The target is an anti-sigma regulatory factor from a Marinimicrobia bacterium: MVSNNFPKGTEVDLKIPMVPDMELAAAKTAEAMAEYAHFSDDEIEEIKMAIIETCINAFEHSESMDRNVYITFHVDKKKMVVQIMDKGKGFVKKDVETPDIAKKIHAEYKRGWGMQLIESLMDEVDIQSGDDGTVVSLTKFI

The starting design is a 64-residue minibinder: SRPLRELVMLLSGKWGKFIEESGPKPPSVEELDEVLEEIRKADLPEDIKQKGYKLINKMKRKAQ

Predicted complex (target, then binder):
Amino acid sequence: MVSNNFPKGTEVDLKIPMVPDMELAAAKTAEAMAEYAHFSDDEIEEIKMAIIETCINAFEHSESMDRNVYITFHVDKKKMVVQIMDKGKGFVKKDVETPDIAKKIHAEYKRGWGMQLIESLMDEVDIQSGDDGTVVSLTKFI
Amino acid sequence: SRPLRELVMLLSGKWGKFIEESGPKPPSVEELDEVLEEIRKADLPEDIKQKGYKLINKMKRKAQ
Repeated sequence: MVSNNFPKGTEVDLKIPMVPDMELAAAKTAEAMAEYAHFSDDEIEEIKMAIIETCINAFEHSESMDRNVYITFHVDKKKMVVQIMDKGKGFVKKDVETPDIAKKIHAEYKRGWGMQLIESLMDEVDIQSGDDGTVVSLTKFI
Repeated sequence: SRPLRELVMLLSGKWGKFIEESGPKPPSVEELDEVLEEIRKADLPEDIKQKGYKLINKMKRKAQ
């Protein structure tokens, strides 16, 4: 008999519309889960700020037709991971070695350039973008 | 939670200004000092301002 039981953490899925203030629901969800995982108060505030910035950026820049942000919160014994996805057009961070790519990223992320802000708040930040959407993965280690 | 959102919006706005003036590069210590002053002047609760100061001072240490 093959077992499919793996050690696992806690996972929550959230779907929020791209309207003002809905990002606060994501922040409150993260707060509850981070408290459960015993993150410090300072770390919890950093996670909340990163989620707020990421959501607002998606609300303002996504070309998504369905106008929703899909968020997965995962916490285990070692880390919290928040994935924030939209189905709109994203941007290409990994190709910023040329001037034309840097200008494109600047235009697409012009709302205050929260990438550097988010990178100061979280331990790891990964962005995967294409014509079918963007996934921002935010990781904070315990 | 709404005051924390206002802090995030303030930070994101200042960052956009730096990029317009200096291009897409990490902010200097002088630019981060400007952010500290903007936080100090903002109509925000003091506990929220302290969260902003902690973040910006962390960024200043990394910029050096």

The site is mostly helical. The target's Met49, Ile52, Ile56, Trp113, Leu117 and Leu121 provide a hydrophobic surface, accompanied by the acidic side chains of Asp21, Glu23, Asp42, Glu45, Glu46 and Glu53. The binder meets this surface with its first and third helices.

Every structure and binding effect described here comes from computation, and only experiments could confirm them. Each mutant carries one swap in the binder and is compared with the baseline, meaning the best design so far.

What happens when we change isoleucine 19 to lysine? In the starting design, this first-helix residue rests against the target's Trp113. The modelled interface holds steady, and the baseline stays as it is. The lysine finds no lasting partner on the target, which suggests that the isoleucine's contact with the tryptophan contributes little.

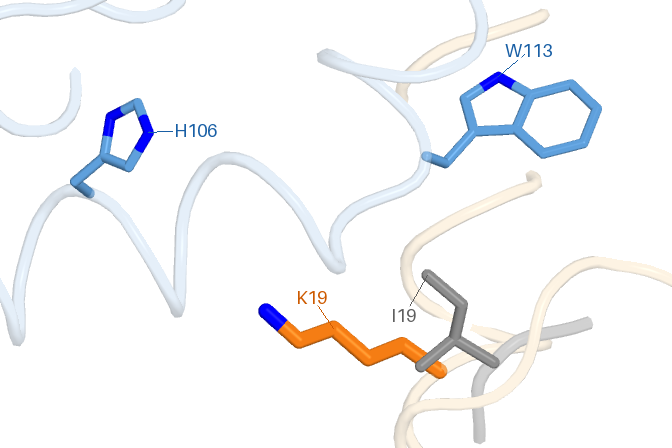
Isoleucine 19 to lysine near the target's His106 and Trp113, with the old side chain in gray, the new one in orange and target residues in blue. Each close-up shows one of several predicted models, with close polar atoms joined by dashes; some don't hold up in repeat predictions, and the text doesn't count them.

How about lysine 54 to histidine, on the third helix? The lysine forms a salt bridge with the target's Asp42. There is no appreciable change in the modelled interface. Histidine, shorter and usually uncharged, only grazes Asp42, so this particular charge pair appears dispensable. Salt bridges on a protein surface often add little, because water already accommodates both partners well.

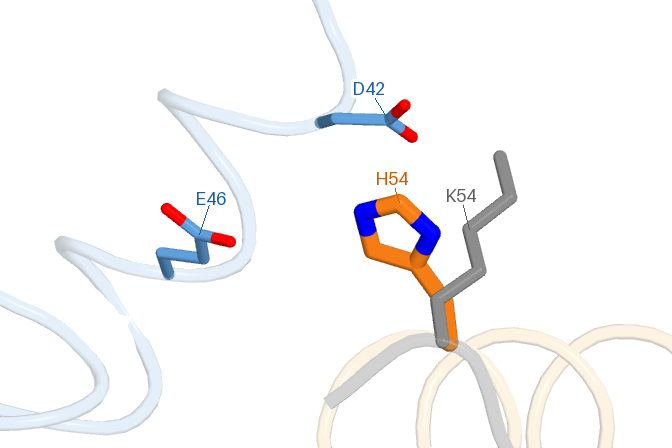
Lysine 54 to histidine, with the target's Asp42 and Glu46.

What does tryptophan 15 to phenylalanine do? The tryptophan extends from the first helix to lie against the target's Gly112 and Trp113. The modelled interface improves, and this mutant becomes the baseline. Phe15 settles against the target's Leu117 instead, while the binder's Arg5 loses its salt bridge to Asp21 and its contact with Leu24 on the target. A plausible reading is that the smaller, wholly nonpolar ring fits beside the leucine well enough to outweigh those losses.

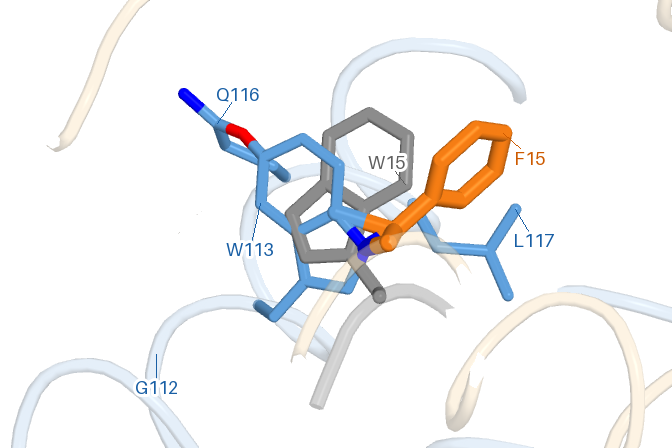
Tryptophan 15 to phenylalanine, with the target's Gly112, Trp113, Gln116 and Leu117.

How does the third helix respond to changing leucine 55 to phenylalanine? The leucine touches the target's Leu121. The modelled interface comes out about the same, so the swap is not kept. The ring spreads across the target's Met49, Leu117, Ser120 and Leu121. There seems to be room for it, but touching more of the target brings no predicted gain here.

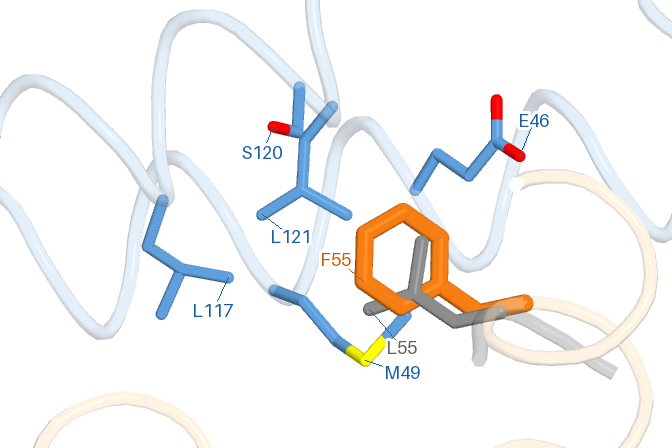
Leucine 55 to phenylalanine among the target's Met49, Leu117, Ser120 and Leu121.

What if we swap valine 8 to asparagine? This first-helix valine nestles among the target's Met49, Ile52 and Glu53. The modelled interface deteriorates sharply. Asn8 still touches Met49 and Ile52, and even makes a hydrogen bond to the Met49 backbone. Elsewhere, the binder's Arg5 regains the target's Asp21 and its Leu7 meets Met49, while its Met9 leaves the target's Ile56. The likely problem is that burying a polar amide among greasy side chains costs more than the new hydrogen bond repays.

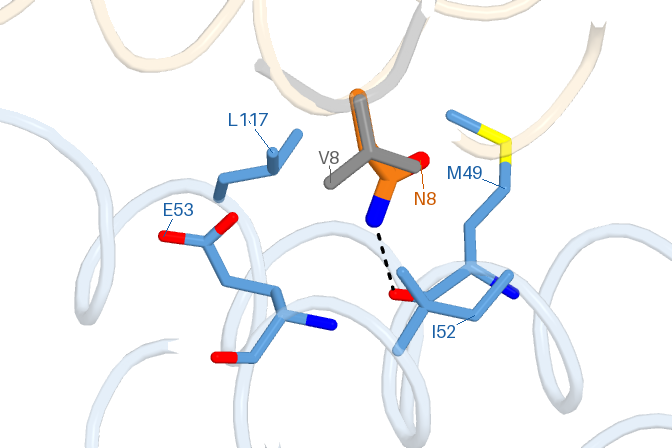
Valine 8 to asparagine, with the target's Met49, Ile52, Glu53 and Leu117.

Back at position 15, what follows from phenylalanine 15 to valine? The baseline's ring leans on the target's Leu117. With this swap the modelled interface deteriorates, so Phe15 stays. The valine touches the target's Trp113 instead. The binder's Arg5 recovers the target's Asp21 and Leu24, and the binder's Pro26 reaches the target's Gln116, without making up the difference. Of the three residues tried here, only phenylalanine engages Leu117, which may be why it fares best.

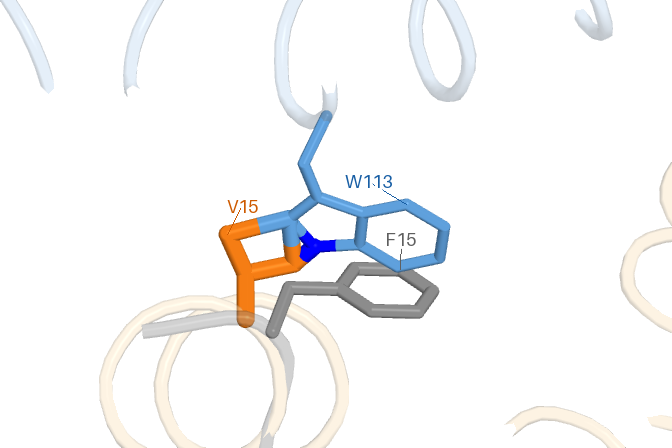
Phenylalanine 15 to valine beside the target's Trp113, with the old binder laid onto the new pose.

And what of valine 8 to leucine? This keeps a hydrocarbon where the valine meets the target's Met49, Ile52 and Glu53, but adds a carbon. The result is a large deterioration of the modelled interface. Leu8 retains Met49 and Ile52 but not Glu53. The binder's Leu11 and Met59 come away from the target's Leu117 and Ser120, respectively, although the binder's Leu55 picks up Leu117. Taken with the asparagine result, this suggests a tight space that is selective about size and shape as well as polarity.

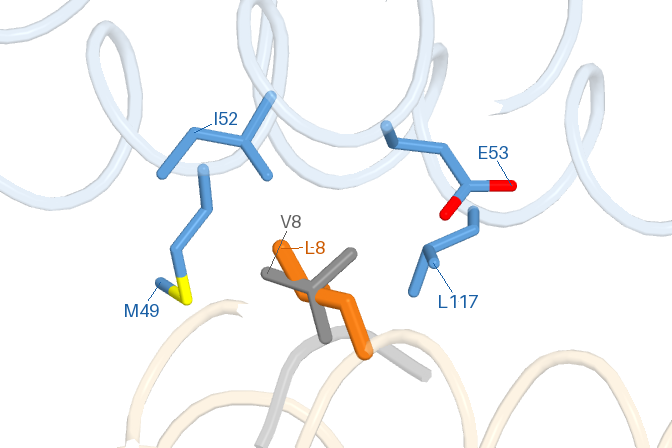
Valine 8 to leucine, with the target's Met49, Ile52, Glu53 and Leu117.

One residue along, does methionine 9 to asparagine make a difference? The methionine lies against the target's Ile56. The modelled interface is essentially unchanged, and the baseline stands. Asn9 only brushes Ile56, so that contact is probably peripheral. Neighbors in a helix point about a hundred degrees apart, which helps explain how asparagine can fare so differently at positions 8 and 9.

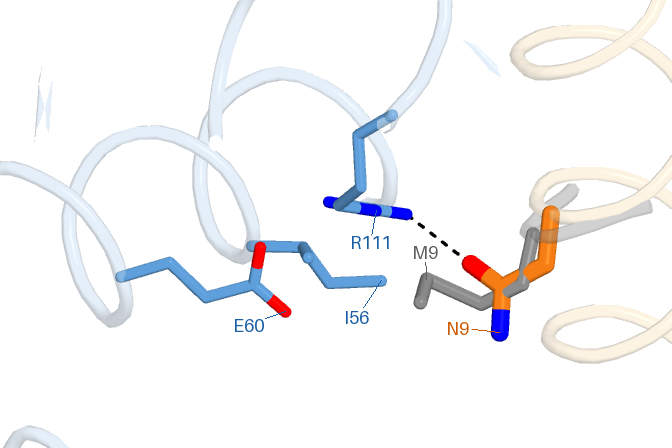
Methionine 9 to asparagine, with the target's Ile56, Glu60 and Arg111.

What comes of changing leucine 11 to lysine? Like Phe15 a turn farther along the binder's helix, this leucine contacts the target's Leu117. The modelled interface deteriorates severely. The mutant cannot be placed reliably on the target, so there are no new contacts to interpret. Most likely, a charged group is hard to accommodate where two leucines used to meet.

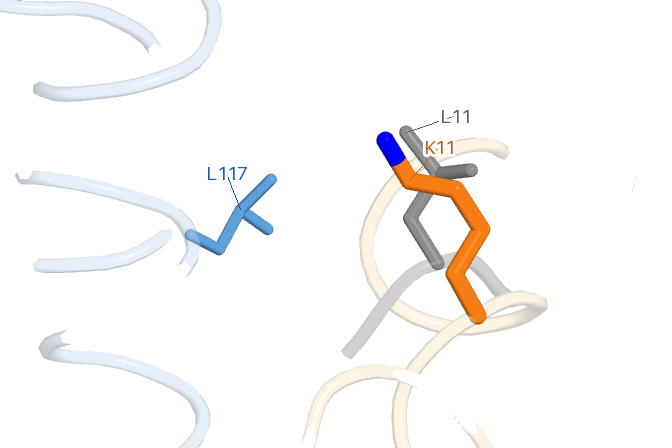
Leucine 11 to lysine beside the target's Leu117, with the mutant laid onto the baseline's pose.

How does phenylalanine 18 to tyrosine play out? This first-helix ring has no consistent contact with the target, and the swap adds just a hydroxyl group. The modelled interface deteriorates. Tyr18 has no consistent contact either, so the contacts leave the result unexplained. An effect on the binder's own packing is one possibility.

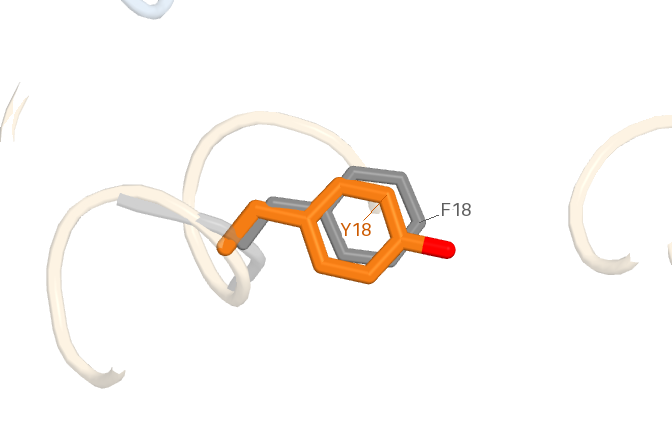
Phenylalanine 18 to tyrosine, with the old binder laid onto the new pose.

What about leucine 55 to valine? This shortens the third-helix side chain that sits against the target's Leu121. The modelled interface neither improves nor deteriorates. Val55 keeps Leu121 and adds the target's Met49. Meanwhile, the binder's Ile19 gains the target's Gly112, and the binder's Met9 loses the target's Ile56. Since phenylalanine is also tolerated, position 55 seems to accept hydrophobic residues of quite different sizes.

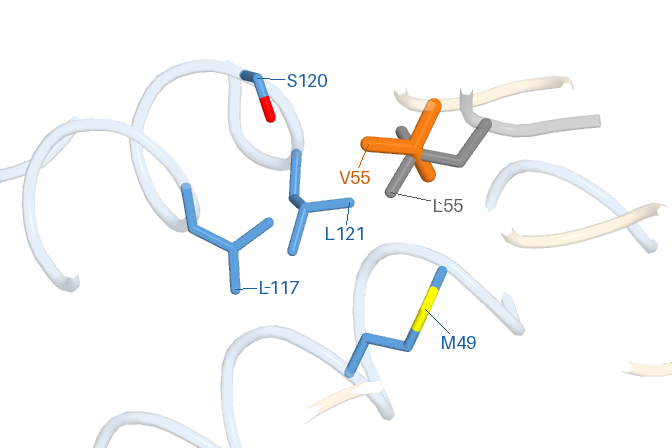
Leucine 55 to valine, with the target's Met49, Leu117, Ser120 and Leu121.

What is the effect of leucine 7 to isoleucine? The leucine, on the first helix, makes only glancing contact with the target's Met49. The modelled interface deteriorates a great deal. Ile7 makes the same faint contact, so the cause is not evident from what it touches. Isoleucine branches closer to the backbone and might disturb the helix or its packing within the binder, but that is conjecture.

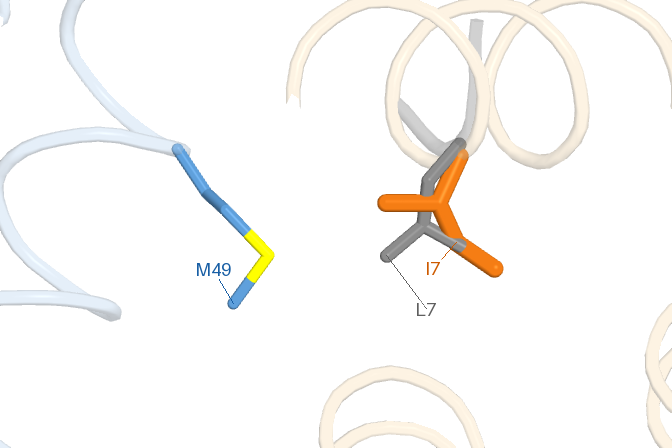
Leucine 7 to isoleucine, next to the target's Met49.

Does anything change with glutamate 20 to alanine? This first-helix glutamate has no regular partner on the target. The modelled interface stays level, and the glutamate is retained. Alanine has no partner either, and the result suggests that the negative charge here is not needed.

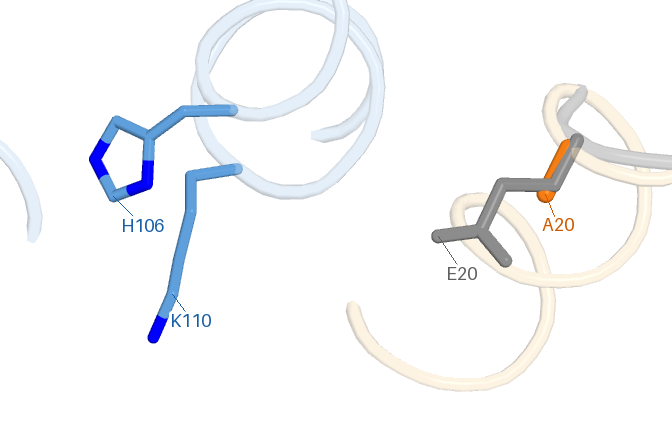
Glutamate 20 to alanine, with the target's His106 and Lys110.

Where does isoleucine 19 to histidine lead? In the current baseline, the isoleucine touches the target's Tyr109 and Trp113. The swap leaves the modelled interface about where it was. His19 lies against the target's Gly112, and the binder's Ser1 picks up the target's Leu24. As with lysine at this position, giving up the aromatic neighbors seems to cost little.

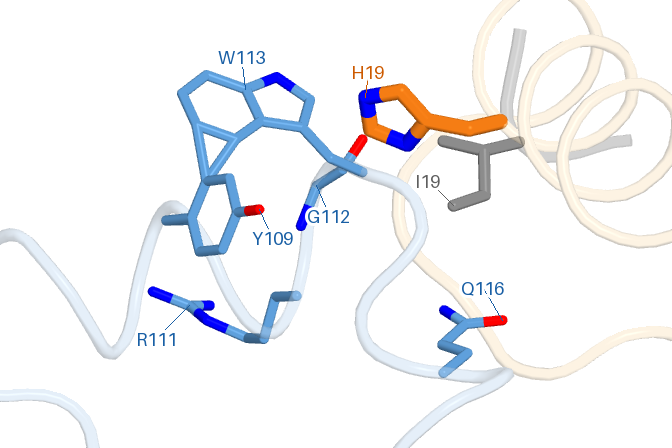
Isoleucine 19 to histidine, with the target's Tyr109, Gly112, Trp113 and Gln116.

What happens with arginine 5 to lysine? The baseline's arginine, early in the first helix, forms a salt bridge with the target's Glu23 and lies along that residue, Ile52 and Ile56. The modelled interface improves, giving a new baseline that carries both Lys5 and Phe15. The lysine preserves those contacts and adds a salt bridge to the target's Asp21. Elsewhere, the binder's Ile19 gains the target's Gly112, and the binder's Met9 parts from Ile56. Lysine's compact charged tip may sit more comfortably between the acids while its hydrocarbon stem still covers the isoleucines.

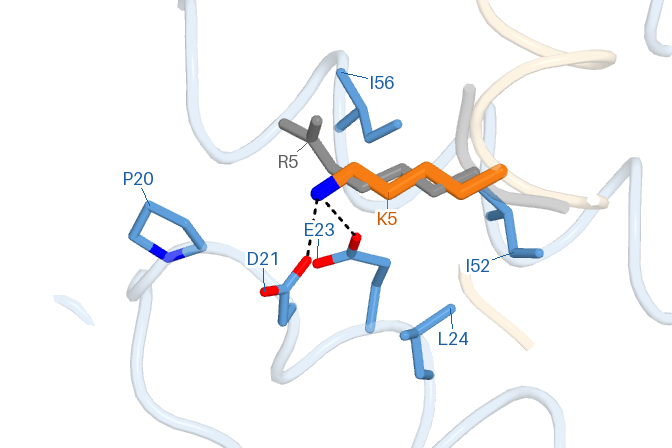
Arginine 5 to lysine, with the target's Asp21, Glu23, Ile52 and Ile56.

How does leucine 55 to phenylalanine fare on this new baseline? The leucine now contacts both Ser120 and Leu121 on the target. The modelled interface shows no real change, and leucine stays. The ring keeps those partners and adds the target's Leu117, while the binder's Ile19 slips off the target's Gly112. In both backgrounds, extra bulk here appears to be tolerated but unrewarded.

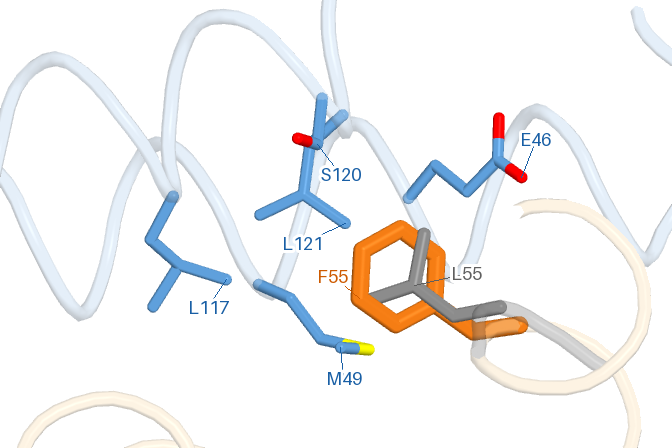
Leucine 55 to phenylalanine, with the target's Glu46, Met49, Leu117, Ser120 and Leu121.

What if we change glutamate 20 to aspartate? The glutamate still makes no sustained contact with the target, and the swap shortens it while preserving its charge. The modelled interface deteriorates. Asp20 also stays unengaged, although the binder's Phe15 gains a backbone hydrogen bond to the target's Trp113. The contacts do not account for the decline. Aspartate is a poorer helix former than either glutamate or alanine, which would fit both results at this position.

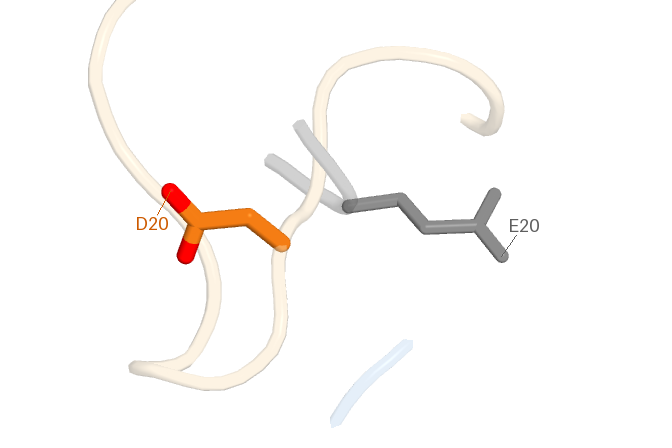
Glutamate 20 to aspartate, with no target residue near enough to be drawn.

The best design overall combines tryptophan 15 to phenylalanine with arginine 5 to lysine. Its modelled interface is greatly improved over the start and is predicted with confidence.

Its sequence is: SRPLKELVMLLSGKFGKFIEESGPKPPSVEELDEVLEEIRKADLPEDIKQKGYKLINKMKRKAQ

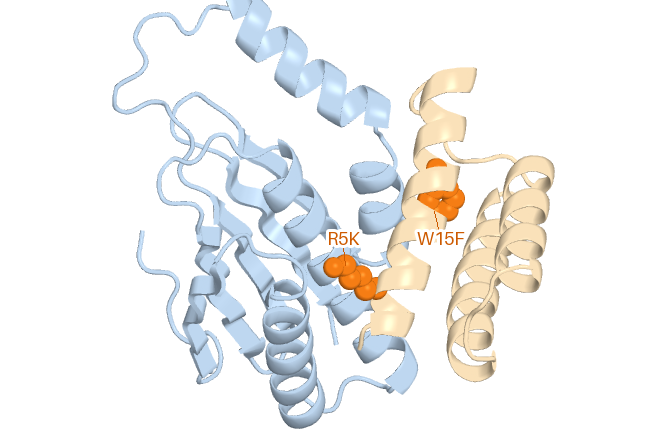
The final complex, with the target in pale blue, the binder in pale orange and the side chains that differ from the start as orange spheres.

For this target, the predictions favor a first helix with closely fitted hydrophobic side chains. Binder position 8 does best with a small, nonpolar valine against the target's Met49, Ile52 and Glu53. Leucine at 11 and phenylalanine at 15 cover the target's Leu117, with phenylalanine preferred over both tryptophan and valine. At position 5, lysine is favored over arginine, pairing with the target's Asp21 and Glu23 while lying across Ile52 and Ile56.

Other contacts appear in the final model but go untested. On the first helix, the binder's Arg2 pairs with the target's Asp21, its Leu4 meets the target's Lys48, Met49 and Ile52, and its Ser12 hydrogen bonds to the target's Glu53. On the third, the binder's Lys51, Lys58 and Met59 meet the target's Glu45, Glu46 and Ser120, respectively. Binder positions 9, 19 and 54 tolerate the swaps tried, and position 55 accepts valine, leucine or phenylalanine.

The predictions argue against a polar or larger residue at binder position 8 and a charge at 11. They also favor keeping Leu7 and Phe18 and avoiding aspartate at 20, since even conservative swaps can weaken predicted binding at positions that hardly meet the target.